# Editing a minibinder against cell wall mannoprotein 1

The starting design is a 63-residue minibinder whose two helices lie against a largely helical surface of cell wall mannoprotein 1 from Dothideomycetes. The target sequence may cover just one domain of that protein.

Target: MHYSLFLLPFIAISQAIPLAPRQDSQALAPQLLEQIRSLNTAVTQLTTAVNNYDGSLFGVLPQGIAVISAEKKVDSLVSKATETAQDSSKFTAPDSKEVVQTLATQIGPIKDSLSALKTKYPAFKRTFTAPIVLKDLKTLKEHTGELIAAVKEKVTAEDAGLLDFGKGILDQAFDDAIGVYS

Starting design: QLLSGGLVLNYYYEATRLLLEYNKMMDDDDDDDDDDGKEKKRRRRRRLRRRIKELQKEIRRFQ

Co-folded model of the target and the binder:
């Protein structure tokens, strides 16, 4: 008698409460994480394109196209990640931590791209393309800030504080590069 | 020589102008798609690619 009664409550609880609840329509953390990982590749490609820019007569068009194309891809992925964050519901605490940690992995690569641009300023100036870089730096700074703000609305309070710290690091790096190109 | 310096500056000027156009073209990829807008964009891209190839040919003659 006692054995059979304990089994019925387990079965009823299992049937009333899904064993694997669905979370796919309310929070978009997996999509955002994939977009952030794609951003890493695009930022690395931007650094490569910038390092290849040598200011030579024969290189200015193909190298300039490569830099512009890479920057636009970074900017497009930033904008897509911003839309995903805006469309998402609030993240769970584990997803919040993973999103913020994954975003933090971009700080180094983004600083590397901005450092490469600062190093290459004489080449961009010599080819009269520095104003193009300046405009696109300002745009990317603005759109990066918008991404951080959108994600901040969906994370825990602790993780929002970490985003503020990361934003401060990136804003200084953008402002340093913008200052060189101004 | 003065002529050589002028030719180099002219090619940099033309290259920068084409890069500015390319940058603008990449910004315009976000439009709301009627078929006429898509075809105008394709024609603009083809014209720009042709102009780029032509300028690259001009530059190669100095090798």
């Amino acid at each position: 008698m006692h054995y059979s009664l304990f089994l019925l409550p387990f079965i009823a609880i299992s049937q009333a409460i899904p064993l694997a609840p669905r979370q796919d329509s309310q929070a978009l953390a997996p999509q955002l994480l994939e977009q952030i990982r794609s951003l890493n590749t695009a930022v690395t490609q931007l650094t490569t394109a910038v390092n290849n820019y040598d200011g030579s007569l024969f290189g200015v068009l193909p190298q300039g196209i490569a830099v512009i194309s890479a920057e636009k891809k970074v900017d497009s992925l930033v904008s897509k990640a911003t839309e995903t964050a805006q469309d998402s519901s609030k993240f769970t605490a584990p997803d919040s931590k993973e999103v913020v940690q994954t975003l933090a992995t971009q700080i180094g690569p983004i600083k590397d791209s901005l450092s490469a641009l600062k190093t290459k300023y004489p080449a961009f100036k010599r080819t009269f393309t520095a104003p193009i870089v300046l405009k696109d730096l300002k745009t990317l700074k603005e759109h990066t800030g918008e991404l951080i703000a959108a994600v901040k609305e969906k994370v825990t309070a602790e993780d929002a504080g970490l985003l503020d710290f990361g934003k401060g690091i990136l804003d200084q790096a953008f402002d340093d590069a913008i200052g060189v190109y101004s | 020589q003065l002529l050589s310096g002028g030719l180099v500056l002219n090619y940099y000027y033309e290259a920068t102008r084409l890069l500015l156009e390319y940058n603008k073209m990449m910004d315009d990829d976000d439009d709301d798609d009627d078929d006429d807008g898509k075809e105008k964009k394709r024609r603009r891209r083809r014209r720009l690619r042709r102009r780029i190839k032509e300028l690259q040919k001009e530059i190669r003659r100095f090798q």

The binder's first helix makes most of the contacts. It runs from a hydrophobic patch around target Leu57, Leu61 and Phe128, past Ile65, Ile68 and Ile132, to a charged area holding Lys72, Lys135 and Asp136. The second helix adds contacts with target Leu57, Phe58, Leu61 and Ile65.

All structures and binding outcomes here are predictions, and none has been tested by experiment. Each variant is built from and compared with the reference, the best design up to that point.

## Asn23Asp

Binder Asn23, in the first helix, rests against target Ile68 and Ile132 and hydrogen-bonds to Lys72 and Asp136. With aspartate here, the model rates binding about as likely as before, and the edit is not kept.

Asp23 still touches both isoleucines and forms salt bridges to target Lys72 and Lys135. Its negative charge also sits near target Glu71 and Asp136, so attraction and repulsion may cancel.

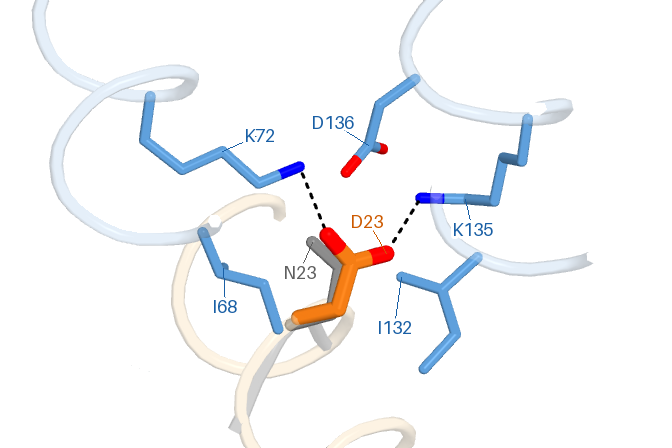
Asn23Asp among target Ile68, Lys72, Ile132, Lys135 and Asp136, with the old side chain in gray, the new one in orange and target residues in blue. Each close-up shows one of several predicted models, with close polar atoms joined by dashes; the discussion ignores those that don't recur across predictions.

## Leu2Lys

Binder Leu2 lies in the N-terminal loop and has no lasting contact with the target. The predicted chance of binding is essentially unchanged, so the reference stays.

Lysine makes no stable contact either, which probably explains why trading a hydrophobic side chain for a charged one matters so little.

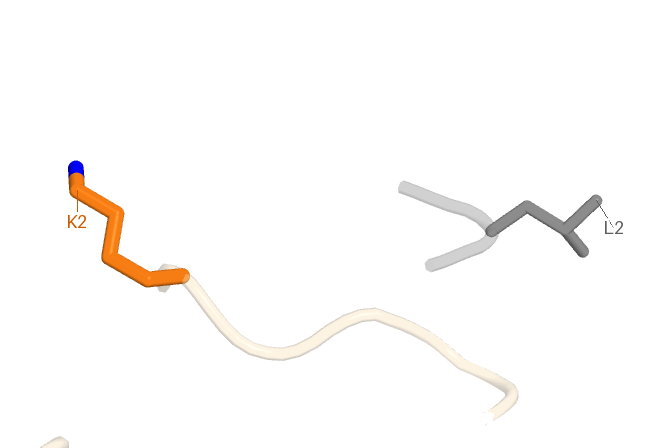
Leu2Lys, with the old binder laid onto the new pose and no target residue near enough to draw.

## Leu19Phe

Binder Leu19 sits midway along the first helix, against target Leu61, Gly64, Ile65 and Ile68. By the model, the phenylalanine variant is far less likely to bind, and it is dropped.

The binder can no longer be placed reliably. Target Gly64 has no side chain and probably leaves a shallow hollow that fits leucine, whereas a larger, rigid ring may hold the helices apart.

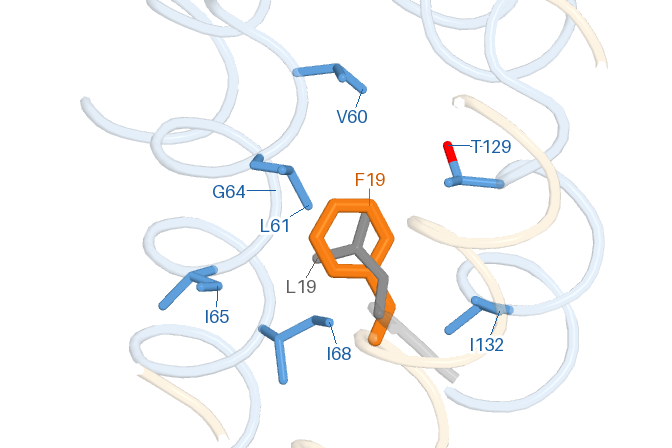
Leu19Phe beside target Val60, Leu61, Gly64, Ile65, Ile68, Thr129 and Ile132.

## Gln56Ile

Binder Gln56, in the second helix, leans on target Leu61. Isoleucine makes binding less likely in the model, and glutamine stays.

Ile56 touches target Pro62 as well as Leu61, so the contacts do not explain the loss. Added hydrophobic contact need not improve a prediction.

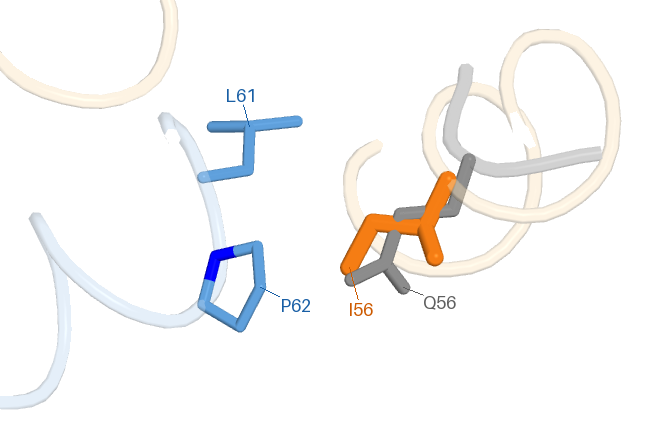
Gln56Ile next to target Leu61 and Pro62.

## Leu55Ile, Gln56Glu, Phe62Asn and Gln63Glu

Binder Leu55 and Gln56 both touch target Leu61. Near the binder's C-terminus, Phe62 grazes target Phe58 and Gln63 rests on it. This variant is predicted to be less likely to bind and is set aside.

Its position on the target is uncertain. Placing charged and polar groups near hydrophobic target residues may be costly, though no single edit can be blamed.

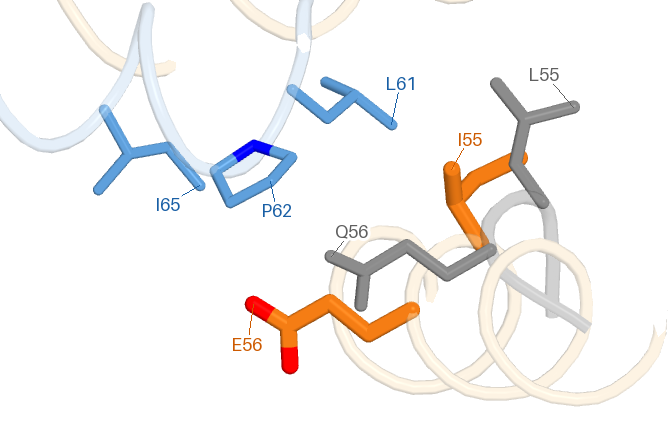
Gln56Glu and Leu55Ile near target Leu61, Pro62 and Ile65.

## Ala15Gly, Leu20Phe, Leu55Asp and Ile59Thr

Binder Ala15 and Leu55 meet target Leu61 from different helices. Binder Leu20 touches target Ile132, and binder Ile59 lies against target Leu57 and Phe58. The model finds this combination much less likely to bind, and the reference stands.

No dependable binding arrangement emerges. Glycine can loosen a helix, phenylalanine adds bulk, and aspartate and threonine bring polar groups to a hydrophobic patch. Any of these could contribute.

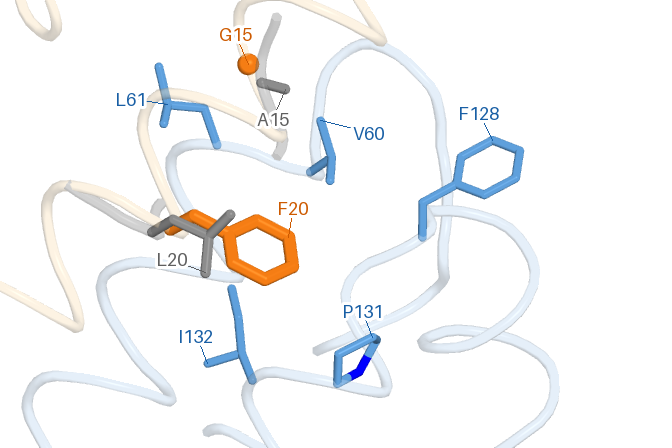
Leu20Phe and Ala15Gly with target Val60, Leu61, Phe128, Pro131 and Ile132.

## Thr16Ser

Binder Thr16, in the first helix, hydrogen-bonds to the backbone of target Thr127 and touches Phe128 and Thr129. With serine, the design is far more likely to bind, by the model, and it becomes the reference.

Ser16 keeps only the Phe128 contact, while binder Tyr13 now reaches that ring too. Removing threonine's methyl group may let the helix settle more comfortably against Phe128, a benefit that would outweigh the lost hydrogen bond.

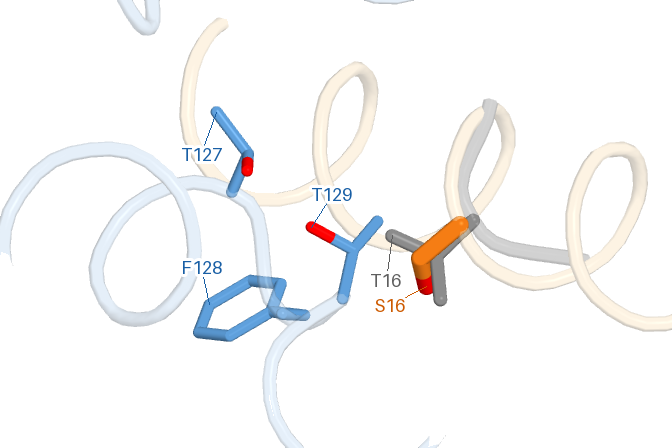
Thr16Ser facing target Thr127, Phe128 and Thr129.

## Asn23Asp with Ser16 in place

In the new reference, binder Asn23 still touches target Ile68 and Ile132 and hydrogen-bonds to Lys72 and Asp136. Aspartate again leaves the modelled likelihood of binding about level and is not adopted.

The salt bridges to target Lys72 and Lys135 return, as does the closeness to Glu71 and Asp136. The same balance of charges seems to apply.

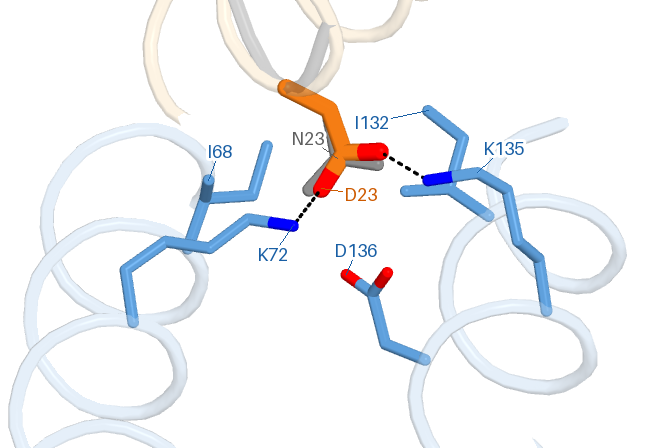
Asn23Asp surrounded by target Ile68, Lys72, Ile132, Lys135 and Asp136.

## Leu9Phe, Tyr11Trp, Leu19Tyr and Gln56Leu

Binder Leu9 brushes target Phe128, Tyr11 touches target Leu57, and Gln56 touches target Leu61. Binder Leu19 occupies its site by target Gly64. Binding becomes far less likely in the prediction, and none of these edits is kept.

The model cannot settle on a placement. Tyr19 is the leading suspect, since another aromatic ring at that position caused a large drop alone, but the other edits may share the cost.

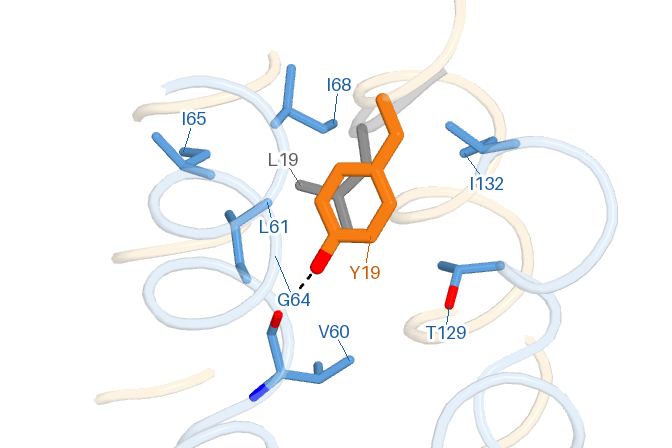
Leu19Tyr beside target Val60, Leu61, Gly64, Ile65, Ile68, Thr129 and Ile132.

## Leu9Gly, Tyr13Lys, Ile52Val and Gln63Met

Binder Tyr13 lies against target Phe128, which binder Leu9 only skims. Binder Ile52 touches target Ile65, and Gln63 touches target Phe58. According to the model, the variant is less likely to bind, so the reference holds.

Each position keeps its partner, and Met63 also reaches target Leu57. The contacts offer no clear cause, although a helix loosened by glycine or thinner hydrophobic cover from lysine and valine is plausible.

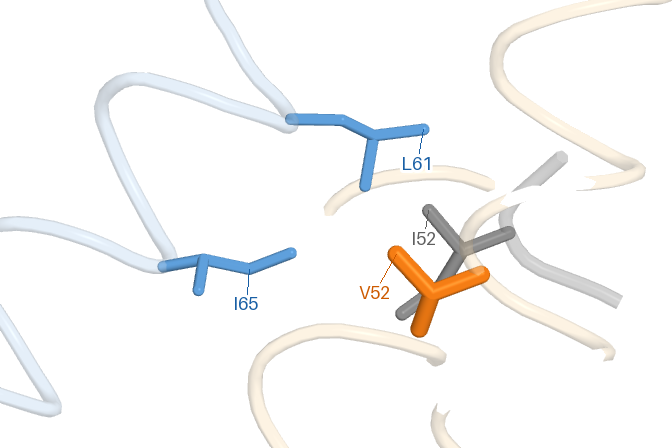
Ile52Val near target Leu61 and Ile65.

## Val8Glu

Binder Val8, early in the first helix, touches target Leu57 in the reference. Glutamate leaves the design about as likely to bind in the model and is not carried forward.

Glu8 keeps the contact. At this edge of the interface, its carbon chain can probably meet the leucine while its charge stays in water.

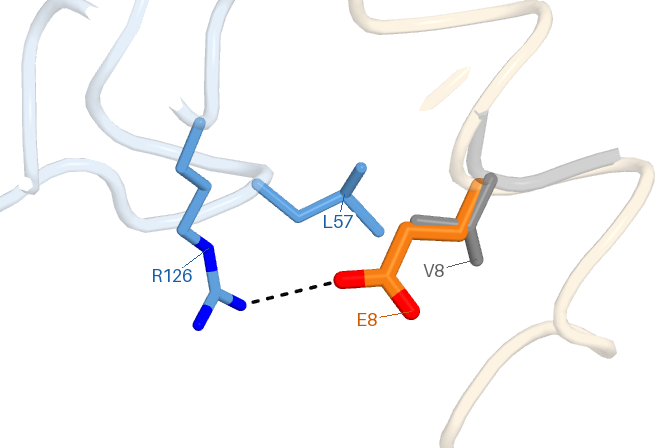
Val8Glu with target Leu57 and Arg126.

## Tyr22Pro

Binder Tyr22 covers target Ile65 and Ile68 and hydrogen-bonds to Ser69. The proline variant is much less likely to bind, by the model, and is discarded.

Its placement is unreliable. Proline lacks both the ring's reach and its hydroxyl, and it cannot donate the backbone hydrogen bond a helix needs. The loss may reflect damage to the first helix as much as missing contacts.

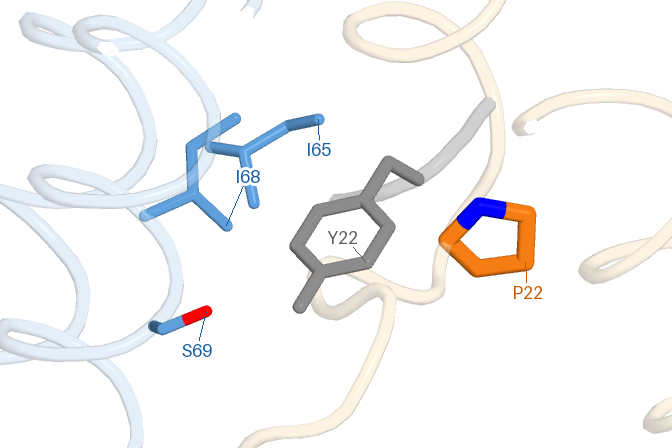
Tyr22Pro with target Ile65, Ile68 and Ser69, the variant laid onto the earlier design's pose.

## Tyr11Phe, Tyr13Phe, Ala15Trp and Leu20Ile

These first-helix residues each have a hydrophobic target partner: Leu57 for Tyr11, Phe128 for Tyr13, Leu61 for Ala15 and Ile132 for Leu20. The model's estimate of the chance of binding falls sharply, and the reference is unchanged.

Phe11, Phe13 and Ile20 keep those partners. Trp15 leaves target Leu61, touching Val60 and hydrogen-bonding to the backbone of Leu57. In the binder's second helix, Gln56 loses target Leu61 and Ile59 loses target Leu57, while Phe62 gains a firmer contact with target Phe58. Tryptophan's bulk may be displacing that helix, though this edit is not tested alone.

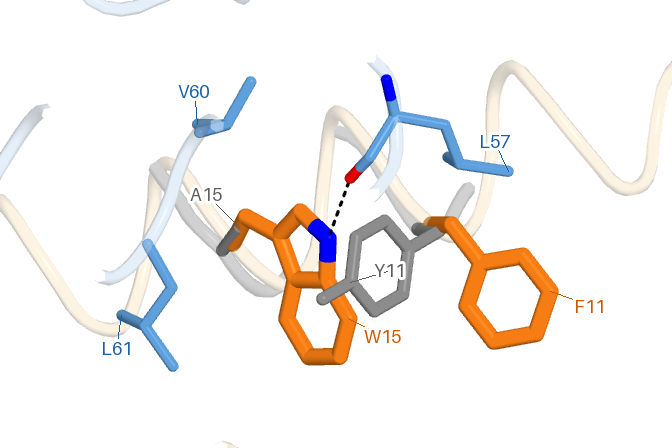
Ala15Trp and Tyr11Phe near target Leu57, Val60 and Leu61.

## Leu7Gln, Asn23Asp, Asp30Met and Arg60Ala

Binder Leu7 and Asp30 have no consistent target contact, and Arg60 only grazes target Phe58. Binder Asn23 has its usual contacts, including hydrogen bonds to target Lys72 and Asp136. This variant is more likely to bind, by the model, and becomes the reference with all four edits.

Met30 reaches target Ser76, Asp23 shows the same salt bridges and like-charge neighbors as before, and Gln7 and Ala60 make no stable contact. Binder Leu9 now rests on target Phe128, and target Val60 exchanges binder Tyr12 for Leu19. Asn23Asp alone made little difference, so the gain probably involves the other edits or their combination. Met30 extends the interface, but its share is unknown.

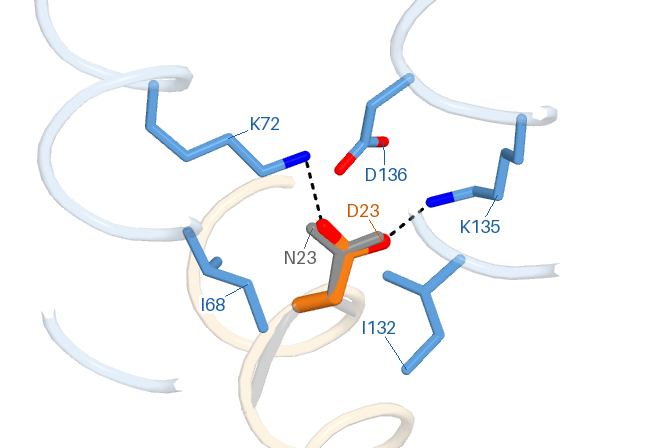
Asn23Asp amid target Ile68, Lys72, Ile132, Lys135 and Asp136.

## Ile59Gly

Binder Ile59, in the second helix, lies against target Leu57 and Phe58. With glycine, the model considers binding less likely, so isoleucine stays.

Gly59 makes only glancing contact with Phe58, and target Val60 shifts back from binder Leu19 to Tyr12. Losing the hydrophobic side chain probably leaves a gap, and glycine may also weaken the helix.

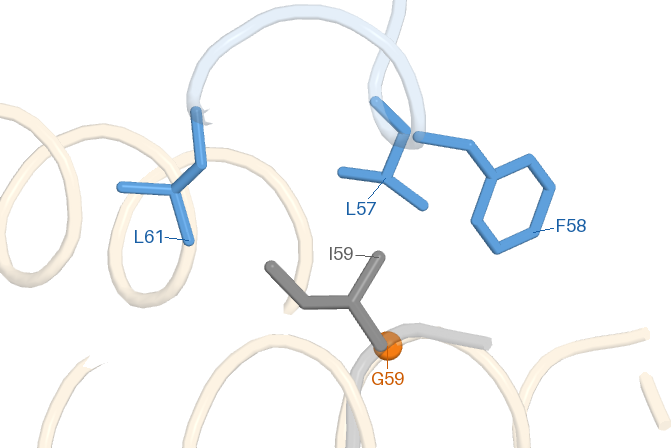
Ile59Gly next to target Leu57, Phe58 and Leu61.

## Lys40Asp

Binder Lys40 sits in the second helix without a lasting target contact. Reversing its charge hardly changes how likely the model finds binding, and the reference stays.

Asp40 also remains clear of the target, probably too distant for its charge to matter.

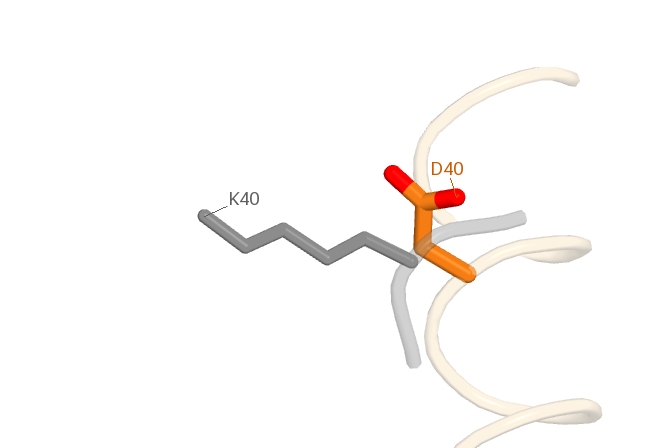
Lys40Asp, with no target residue near enough to draw.

## The final design

The best design carries Leu7Gln, Thr16Ser, Asn23Asp, Asp30Met and Arg60Ala. The model places it confidently and finds it far more likely to bind than the starting design.

Final design: QLLSGGQVLNYYYEASRLLLEYDKMMDDDMDDDDDDGKEKKRRRRRRLRRRIKELQKEIARFQ

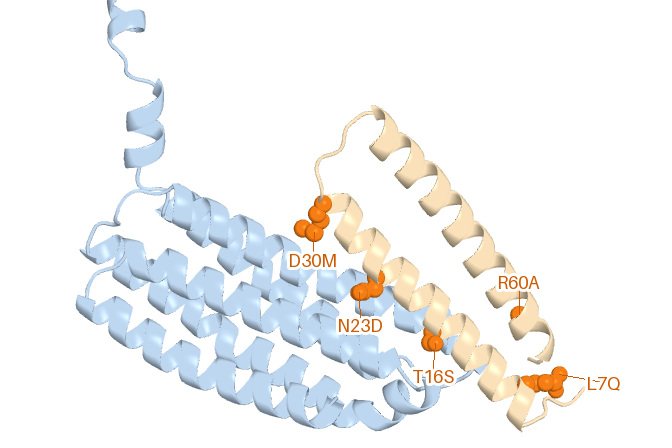
The final complex, with the target in pale blue, the binder in pale orange and side chains that differ from the start as orange spheres.

## What the predictions favor

The predictions favor closely fitted side chains along the target's hydrophobic surface. Leucine suits binder position 19, by target Gly64, and serine does much better than threonine at 16, by target Phe128. Binder Ile59 supplies useful cover for target Leu57 and Phe58, and glutamine outperforms isoleucine at 56. Binder Tyr22 spans target Ile65, Ile68 and Ser69. A small residue at 15 and hydrophobic ones at 13, 20, 52 and 55 look suitable, though that evidence comes from combined edits. Binder Tyr12, which hydrogen-bonds to the backbone of target Gly55 and Leu57, is never varied.

At the charged end, binder Asp23 and Asp27 pair with target Lys72 and Lys135, but asparagine serves about equally at 23. Binder positions 2, 8 and 40 tolerate the charges tried, without benefit.

The predictions disfavor aromatic rings at binder position 19, proline at 22 and glycine at 59. Less certainly, they also argue against tryptophan at 15 and acidic residues facing target Leu61.